Substitutions in a minibinder against a bacterial effector binding domain

Our target is a bacterial transcription activator effector binding domain-containing protein.

Here is the target sequence: MEIKKCVKESFSVIGKEGSTKDGAGFIQKLWEDANSHFHEVAHLAKKDENGNIGGIWGAMSDFSRSFKPWENHFTEGLYLAGVEVADEAEAPAGWVKWTLPGYEYLYVKCTEEDVFVKVLKYMEEQGIELAGAVHDFNCPQENGQGYMFFPICKL

And here is the 68-residue minibinder we start from: MTKREEVAKLIQEEKKKMIESGLADSITPESIGFSMIKDGISVDELVSDDDGEFTRDDFNELLDEAVK

Computed backbone of the complex, before any changes:
């Protein structure tokens, strides 16, 4: 496992929002909903210089949408399954827009290993606290390669 | 089987998966909790706000006990 660092300015995501109160398997259901209706927001997706979608995010927040870590031992919070958009983009009916603060992040490529567990242990050993909620990221340029992003300092 | 015993089994099953994946030295209440959510378990459906029932505080206590 290779832990990397980056700085990412504030950015926006339009997606399907749910929470840990929505019942079993809610994250999978959000992705199914978002994917089956992606045509409704595809024109809003932020693109890179090659025309590829810039990012697919599973963003998280506390219930107040203050972008704090999930509570109660990471079992309570909000999840947004969506696509990165320009800050000016407006969510159509049935979709929700979050604008996340800028952060410095630790980030890692997801493999067969549980990177969440390992990165939290590394942060504890280094005395680094989460500055905000962790996020899932799928890289379209890498055939949907998963990453996890761990905010460590608010910009 | 009581609700507490039922939930304790779910937590131990999740912990067992993590140990079998070579993560025994990294297990925390947070990592078990998040793993349960990612595996599709609804913790909200396991707990109650009612007196004498299995509560959110009881669930959190079981997670803390699981890493001792």
């Amino acid at each position: 496992m290779e832990i990397k660092k980056c700085v990412k300015e504030s950015f926006s995501v339009i997606g399907k929002e749910g929470s840990t109160k929505d019942g079993a398997g809610f994250i999978q259901k959000l992705w199914e909903d978002a994917n089956s209706h992606f045509h409704e927001v595809a024109h809003l997706a932020k693109k890179d210089e090659n025309g590829n979608i810039g990012g697919i995010w599973g963003a998280m927040s506390d219930f107040s949408r203050s972008f704090k870590p999930w509570e109660n031992h990471f079992t309570e919070g909000l999840y947004l399954a969506g696509v990165e958009v320009a800050d000016e983009a407006e969510a159509p009916a049935g979709w929700v827009k979050w604008t996340l603060p800028g952060y410095e992040y630790l980030y890692v490529k997801c493999t067969e290993e549980d990177v969440f567990v390992k990165v939290l242990k590394y942060m504890e050993e280094q005395g680094i606290e989460l500055a905000g909620a962790v996020h899932d990221f799928n890289c379209p340029q890498e055939n949907g390669q998963g990453y996890m992003f761990f905010p460590i300092c608010k910009l | 089987m009581t609700k507490r015993e039922e939930v304790a089994k779910l937590i131990q099953e999740e912990k067992k998966k993590m140990i079998e994946s070579g993560l025994a030295d990294s297990i925390t209440p947070e990592s078990i909790g998040f793993s349960m959510i990612k595996d599709g378990i609804s913790v909200d459906e396991l707990v109650s706000d009612d007196d004498g029932e299995f509560t959110r505080d009881d669930f959190n206590e079981l997670l803390d006990e699981a890493v001792k």

Every structure and binding outcome we discuss comes from a model, and none has been measured.

We begin with S31A, in the binder's second helix, where Ser31 rests against the target's Val117. If we introduce it, what we see is tighter predicted binding. Ala31 keeps that contact, and a methyl group probably suits a valine neighbor better than a hydroxyl does. Elsewhere, binder Ile37 reaches target Thr20, and binder Asp64 loses its hydrogen bond to target His73. This design becomes the parent sequence, the best so far, on which we build.

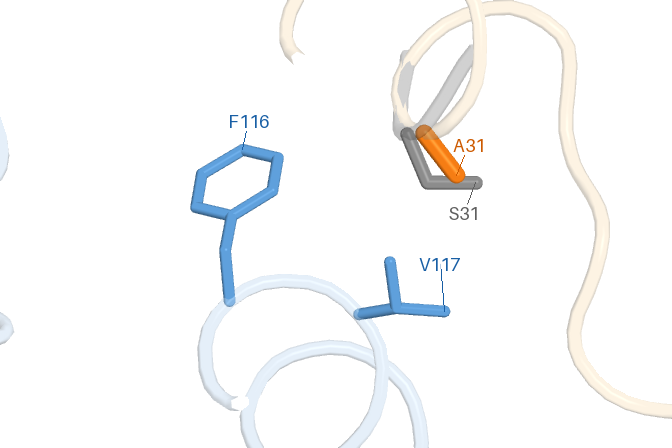
S31A beside target Phe116 and Val117, with the old side chain in gray, the new one in orange and the target's residues in blue. Only one of the repeated predictions is pictured each time, with dashes for its possible hydrogen bonds; the text counts only contacts that most of the models share.

In the same helix, P29A replaces a proline that leans on the target's His73. Applied to the parent sequence, it is predicted to be binding-neutral. Alanine still touches His73, and the hydrogen bond from binder Asp64 returns, so the proline ring seems dispensable. With nothing gained, we keep Pro29.

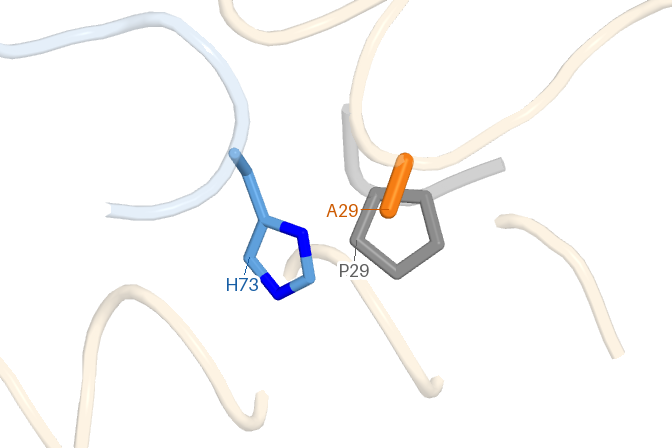
P29A next to the target's His73.

N60L takes us to the binder's third helix, where Asn60 also lies against target His73. Scoring this design suggests unchanged binding. Leucine contacts both Asn72 and His73 on the target, but binder Arg56 lets go of target Asn72 and Thr75. The gains and losses may simply cancel, and Asn60 stays.

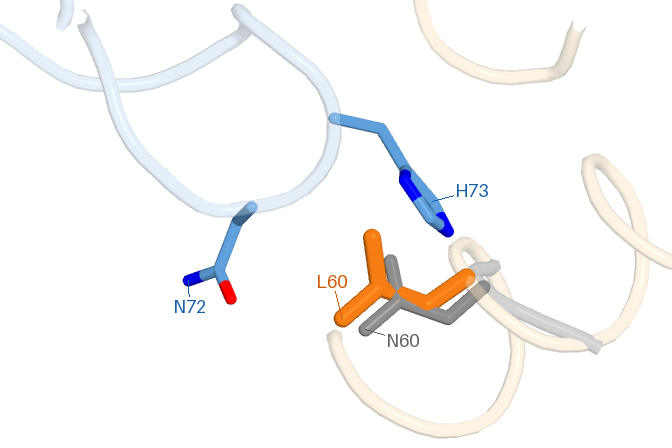
N60L with target Asn72 and His73.

Now take G33L/R56N. Gly33, in the second helix, only grazes target His73, Phe74 and Thr75. Arg56, in the third, touches target Asn72, hydrogen-bonds to Thr75 and forms a salt bridge with Glu76. This variant's predicted affinity falls sharply. The model cannot place the binder reliably, so we have no new contacts to read. Leucine may not fit where glycine sat, but we cannot separate the two substitutions, and we keep neither.

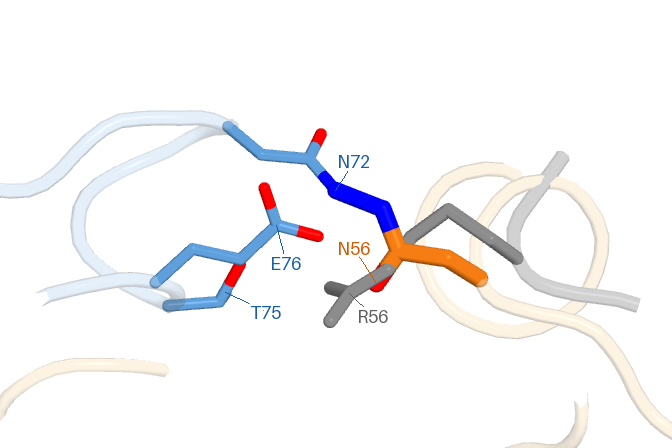
The R56N substitution, with target Asn72, Thr75 and Glu76.

D25L changes a binder loop aspartate that forms a salt bridge with the target's Lys121. Checked in silico, it looks like a large downgrade. Leu25 hardly reaches the lysine, so we have probably given up a charge pair and received almost no packing in return. We keep Asp25.

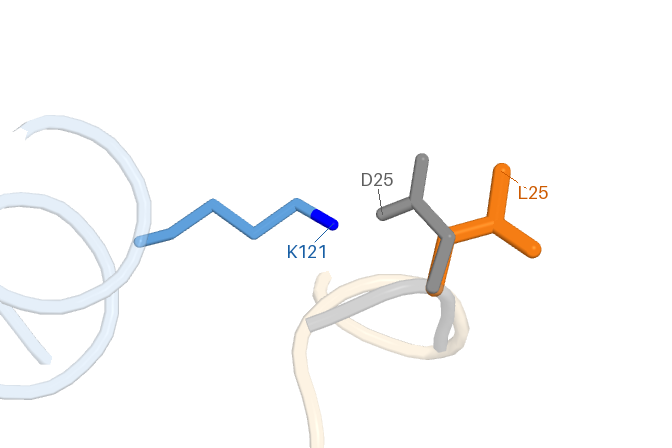
D25L near the target's Lys121.

In that loop we also try L23N/S26A. Leu23 sits against target Asp114 and Lys118, while Ser26 touches target Lys121 and hydrogen-bonds to it. If we introduce the pair, the model gives us tighter binding. Asn23 now hydrogen-bonds to Asp114 and stays against Lys118, and Ala26 still touches Lys121 without the hydrogen bond. An amide plausibly suits these charged neighbors better than leucine, though this design alone cannot assign the credit. Both substitutions join the parent sequence.

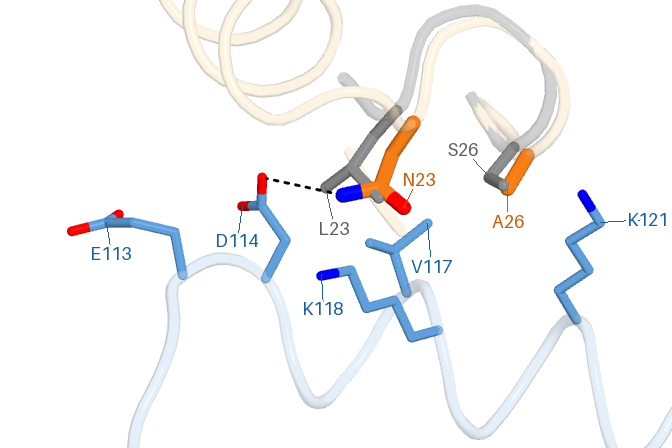
L23N/S26A among target Asp114, Val117, Lys118 and Lys121.

L63Y alters a third-helix leucine that rests on target His73. Applied to the parent sequence, it strongly disfavors binding in the model. No dependable bound structure emerges, so contacts cannot tell us why. Perhaps the larger, rigid ring has no room beside the histidine. Leu63 remains.

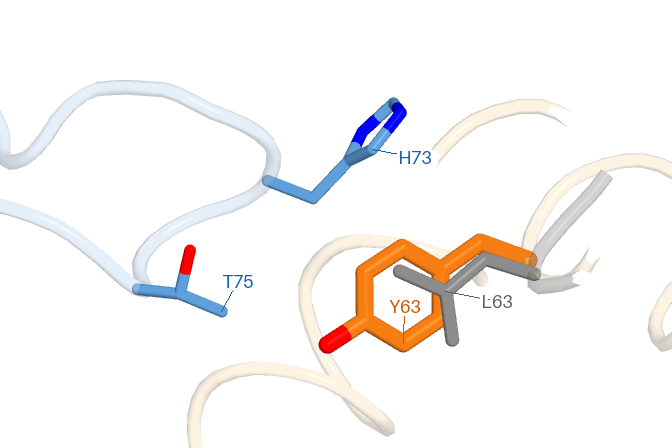
L63Y with target His73 and Thr75.

With I37V we shorten a second-helix side chain that touches the target's Thr20, Trp70 and Thr75. Scoring it suggests that binding is about the same. Valine holds on to Trp70 and Thr75 but misses Thr20, and binder Asp44 loses its salt bridge with target Lys21. Apparently neither lost contact matters much here. The parent sequence keeps Ile37.

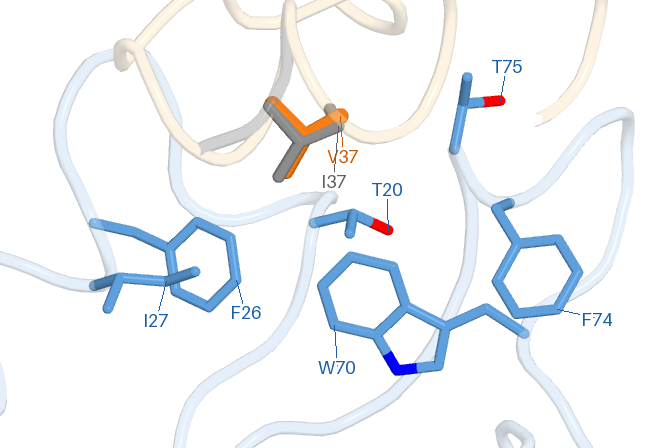
I37V surrounded by target residues including Thr20, Trp70 and Thr75.

N23L restores the original loop leucine while leaving Ala26 in place. The outgoing asparagine hydrogen-bonds to target Asp114 and touches Lys118. The variant's computed affinity decreases. Leucine contacts target Asp114, Val117 and Lys118, but its side chain cannot form a hydrogen bond. Because only one residue changes, we can now say that Asn23 contributes in its own right, probably through its polarity, and we retain it.

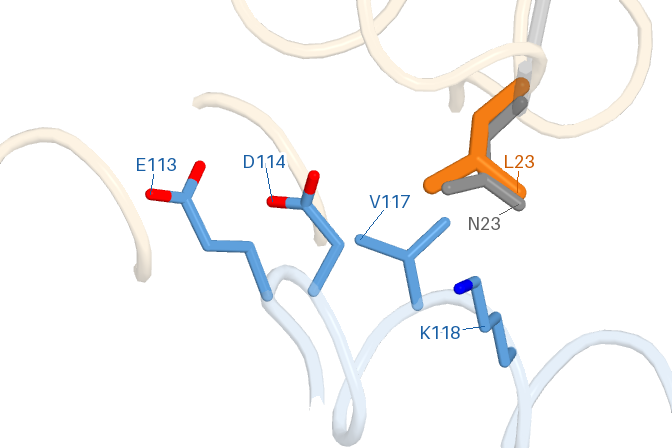
N23L beside target Asp114, Val117 and Lys118.

D25W returns us to the binder aspartate that pairs with target Lys121. When we check it in silico, it looks like a downgrade. Tryptophan lies against the lysine without a salt bridge, and binder Ser21 loses a hydrogen bond to target Asp114. The ring's packing may explain why it costs less than leucine does, but both results point to the value of the negative charge. Asp25 stays.

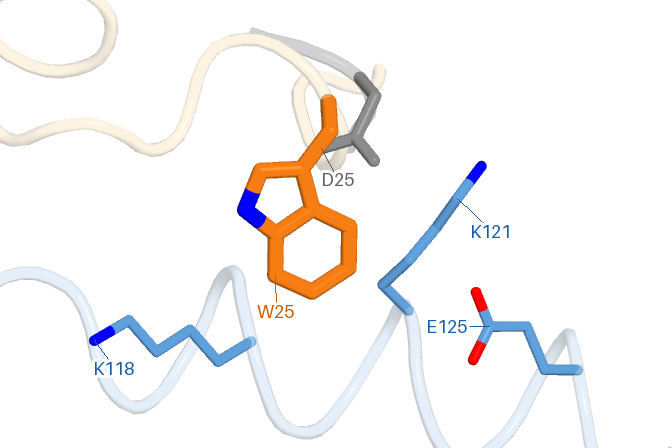
D25W with target Lys118, Lys121 and Glu125.

Next is E30D, in the second helix, where Glu30 hydrogen-bonds to target His73 and lies against both His73 and Phe74. If we make this substitution, we see tighter binding in the prediction. Asp30 preserves the hydrogen bond and the Phe74 contact. It no longer packs against His73, however, and other contacts disappear too, including the salt bridge from binder Asp44 to target Lys21. The contacts therefore do not explain the gain, although a shorter side chain may give up less freedom on making the same bond. We carry Asp30 forward.

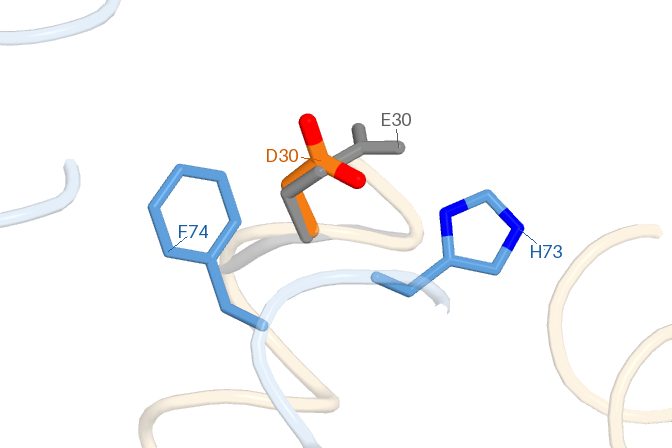
E30D facing target His73 and Phe74.

D30H/I37T changes that aspartate, with its links to target His73 and Phe74, together with the isoleucine touching target Thr20, Trp70 and Thr75. Applied to the parent sequence, the pair is predicted to disfavor binding heavily. His30 still hydrogen-bonds to His73 and touches both rings, whereas Thr37 retains only Trp70. Poorer hydrophobic packing at position 37 is a reasonable suspect, but losing the acid at position 30 could also matter. We adopt neither.

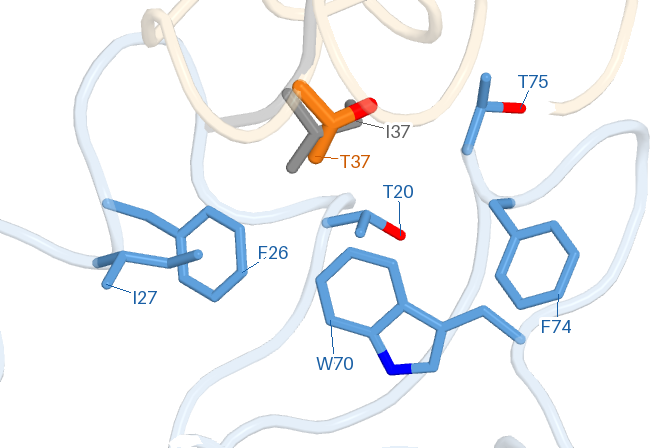
The I37T substitution, with target residues including Thr20, Trp70 and Thr75.

I37S/R56N replaces the same isoleucine on target Thr20, Trp70 and Thr75, along with the arginine that engages target Asn72, Thr75 and Glu76. Scoring it suggests much poorer binding. Ser37 touches Trp70 and hydrogen-bonds to the backbone of target Phe74, while Asn56 hydrogen-bonds to Asn72. Meanwhile, binder Phe34 loses contact with target Met60 and Trp70. The new hydrogen bonds seem unable to make up for lost hydrophobic packing, though we cannot blame either substitution alone. The parent sequence stands.

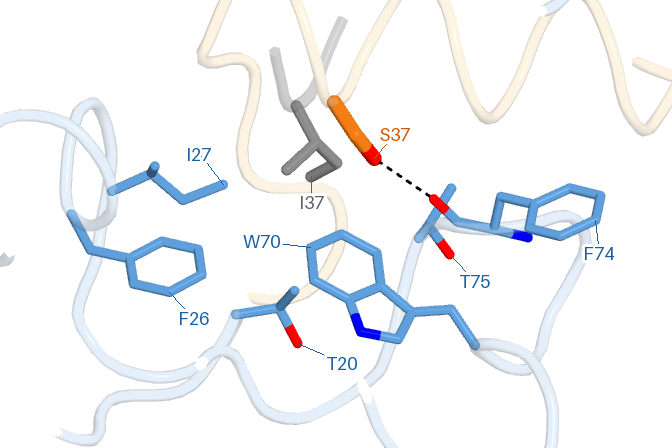
The I37S substitution, with target residues including Trp70, Phe74 and Thr75.

Consider F34Y/R56K. Phe34, in the second helix, nestles among target Met60, Trp70, Phe74, Phe116 and Met148, and Arg56 again starts out on target Asn72, Thr75 and Glu76. The modelled affinity of this variant drops. Tyr34 keeps only Phe116 and Met148, while Lys56 preserves the Asn72 contact and the salt bridge but loses the hydrogen bond to Thr75. A hydroxyl may be unwelcome in such a nonpolar pocket, although its effect is not isolated here. We leave both substitutions behind.

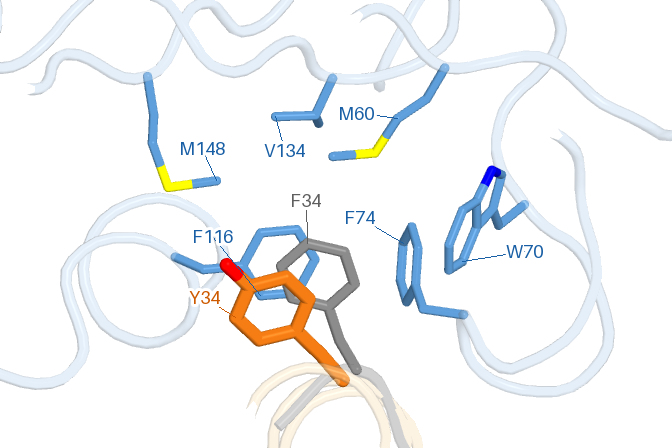
The F34Y substitution among target Met60, Trp70, Phe74, Phe116 and Met148.

D30Y/R56H puts rings in place of the aspartate at target His73 and Phe74 and the arginine at target Asn72, Thr75 and Glu76. Checked computationally, it looks like a severe downgrade. The model finds no convincing way to dock this design, leaving us no contacts to interpret. Tyrosine might crowd His73, but that is a guess, and neither change is kept.

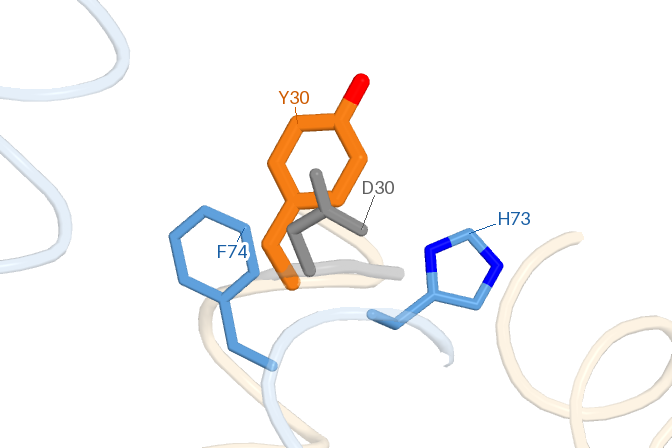
The D30Y substitution beside target His73 and Phe74.

R56E reverses the charge of the binder arginine that touches target Asn72, hydrogen-bonds to Thr75 and pairs with Glu76. If we introduce it, predicted binding holds steady. Glu56 sits near the like charge of Glu76, yet it touches and hydrogen-bonds to Asn72. Binder Asn60 also bonds to Asn72, and binder Phe59 reaches Thr75, which may compensate. We keep Arg56, but its salt bridge appears dispensable. That shifts suspicion in the earlier pairs toward binder positions 30, 33, 34 and 37, without proving the case.

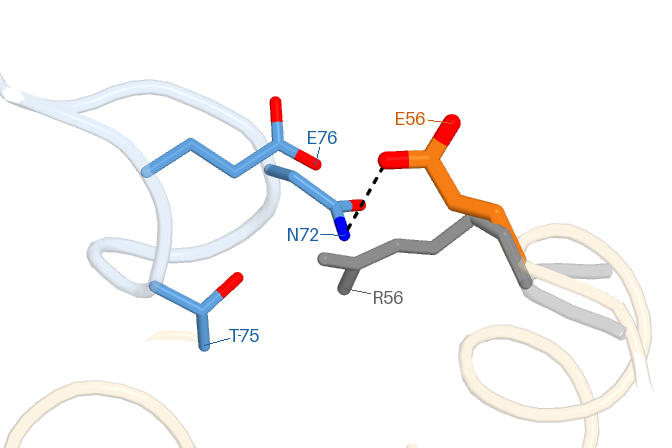
R56E with target Asn72, Thr75 and Glu76.

The best design overall carries L23N/S26A/E30D/S31A. It is predicted to bind far better than our starting design, and the model is confident about its interface.

Here is its sequence: MTKREEVAKLIQEEKKKMIESGNADAITPDAIGFSMIKDGISVDELVSDDDGEFTRDDFNELLDEAVK

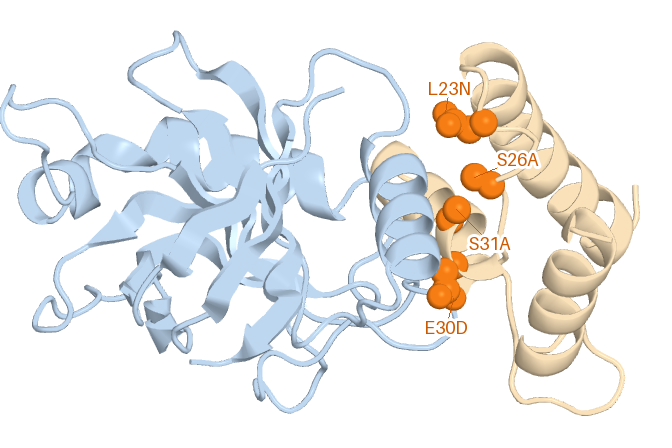
The whole final complex, with the target in pale blue, the binder in pale orange and the side chains that differ from the start as orange spheres.

So what does this target want from a binder? The predictions favor a hydrophobic center on the second helix: phenylalanine at 34 in the target's pocket of aromatics and methionines, isoleucine or valine at 37 against target Trp70 and Thr75, and alanine at 31 against target Val117.

Around that center, they favor short polar side chains. Binder Asp30 hydrogen-bonds to target His73, and binder Asp25 pairs with target Lys121. Asparagine is preferred to leucine at 23, although in the final model it rests on target Val117 and Lys118, and the hydrogen bond to target Asp114 comes from binder Ser21. Binder Lys38 pairs with target Asp136, and binder Gly40 makes a backbone hydrogen bond with target Gly25, but neither is tested. Binder positions 29, 56 and 60 each tolerate the single substitution we try there.

The predictions argue against hydrophobic replacements for binder Asp25 and against tyrosine at 63. More tentatively, because these changes come in pairs, they also argue against rings at 30, bulk at 33, and hydroxyl groups at 34 or 37.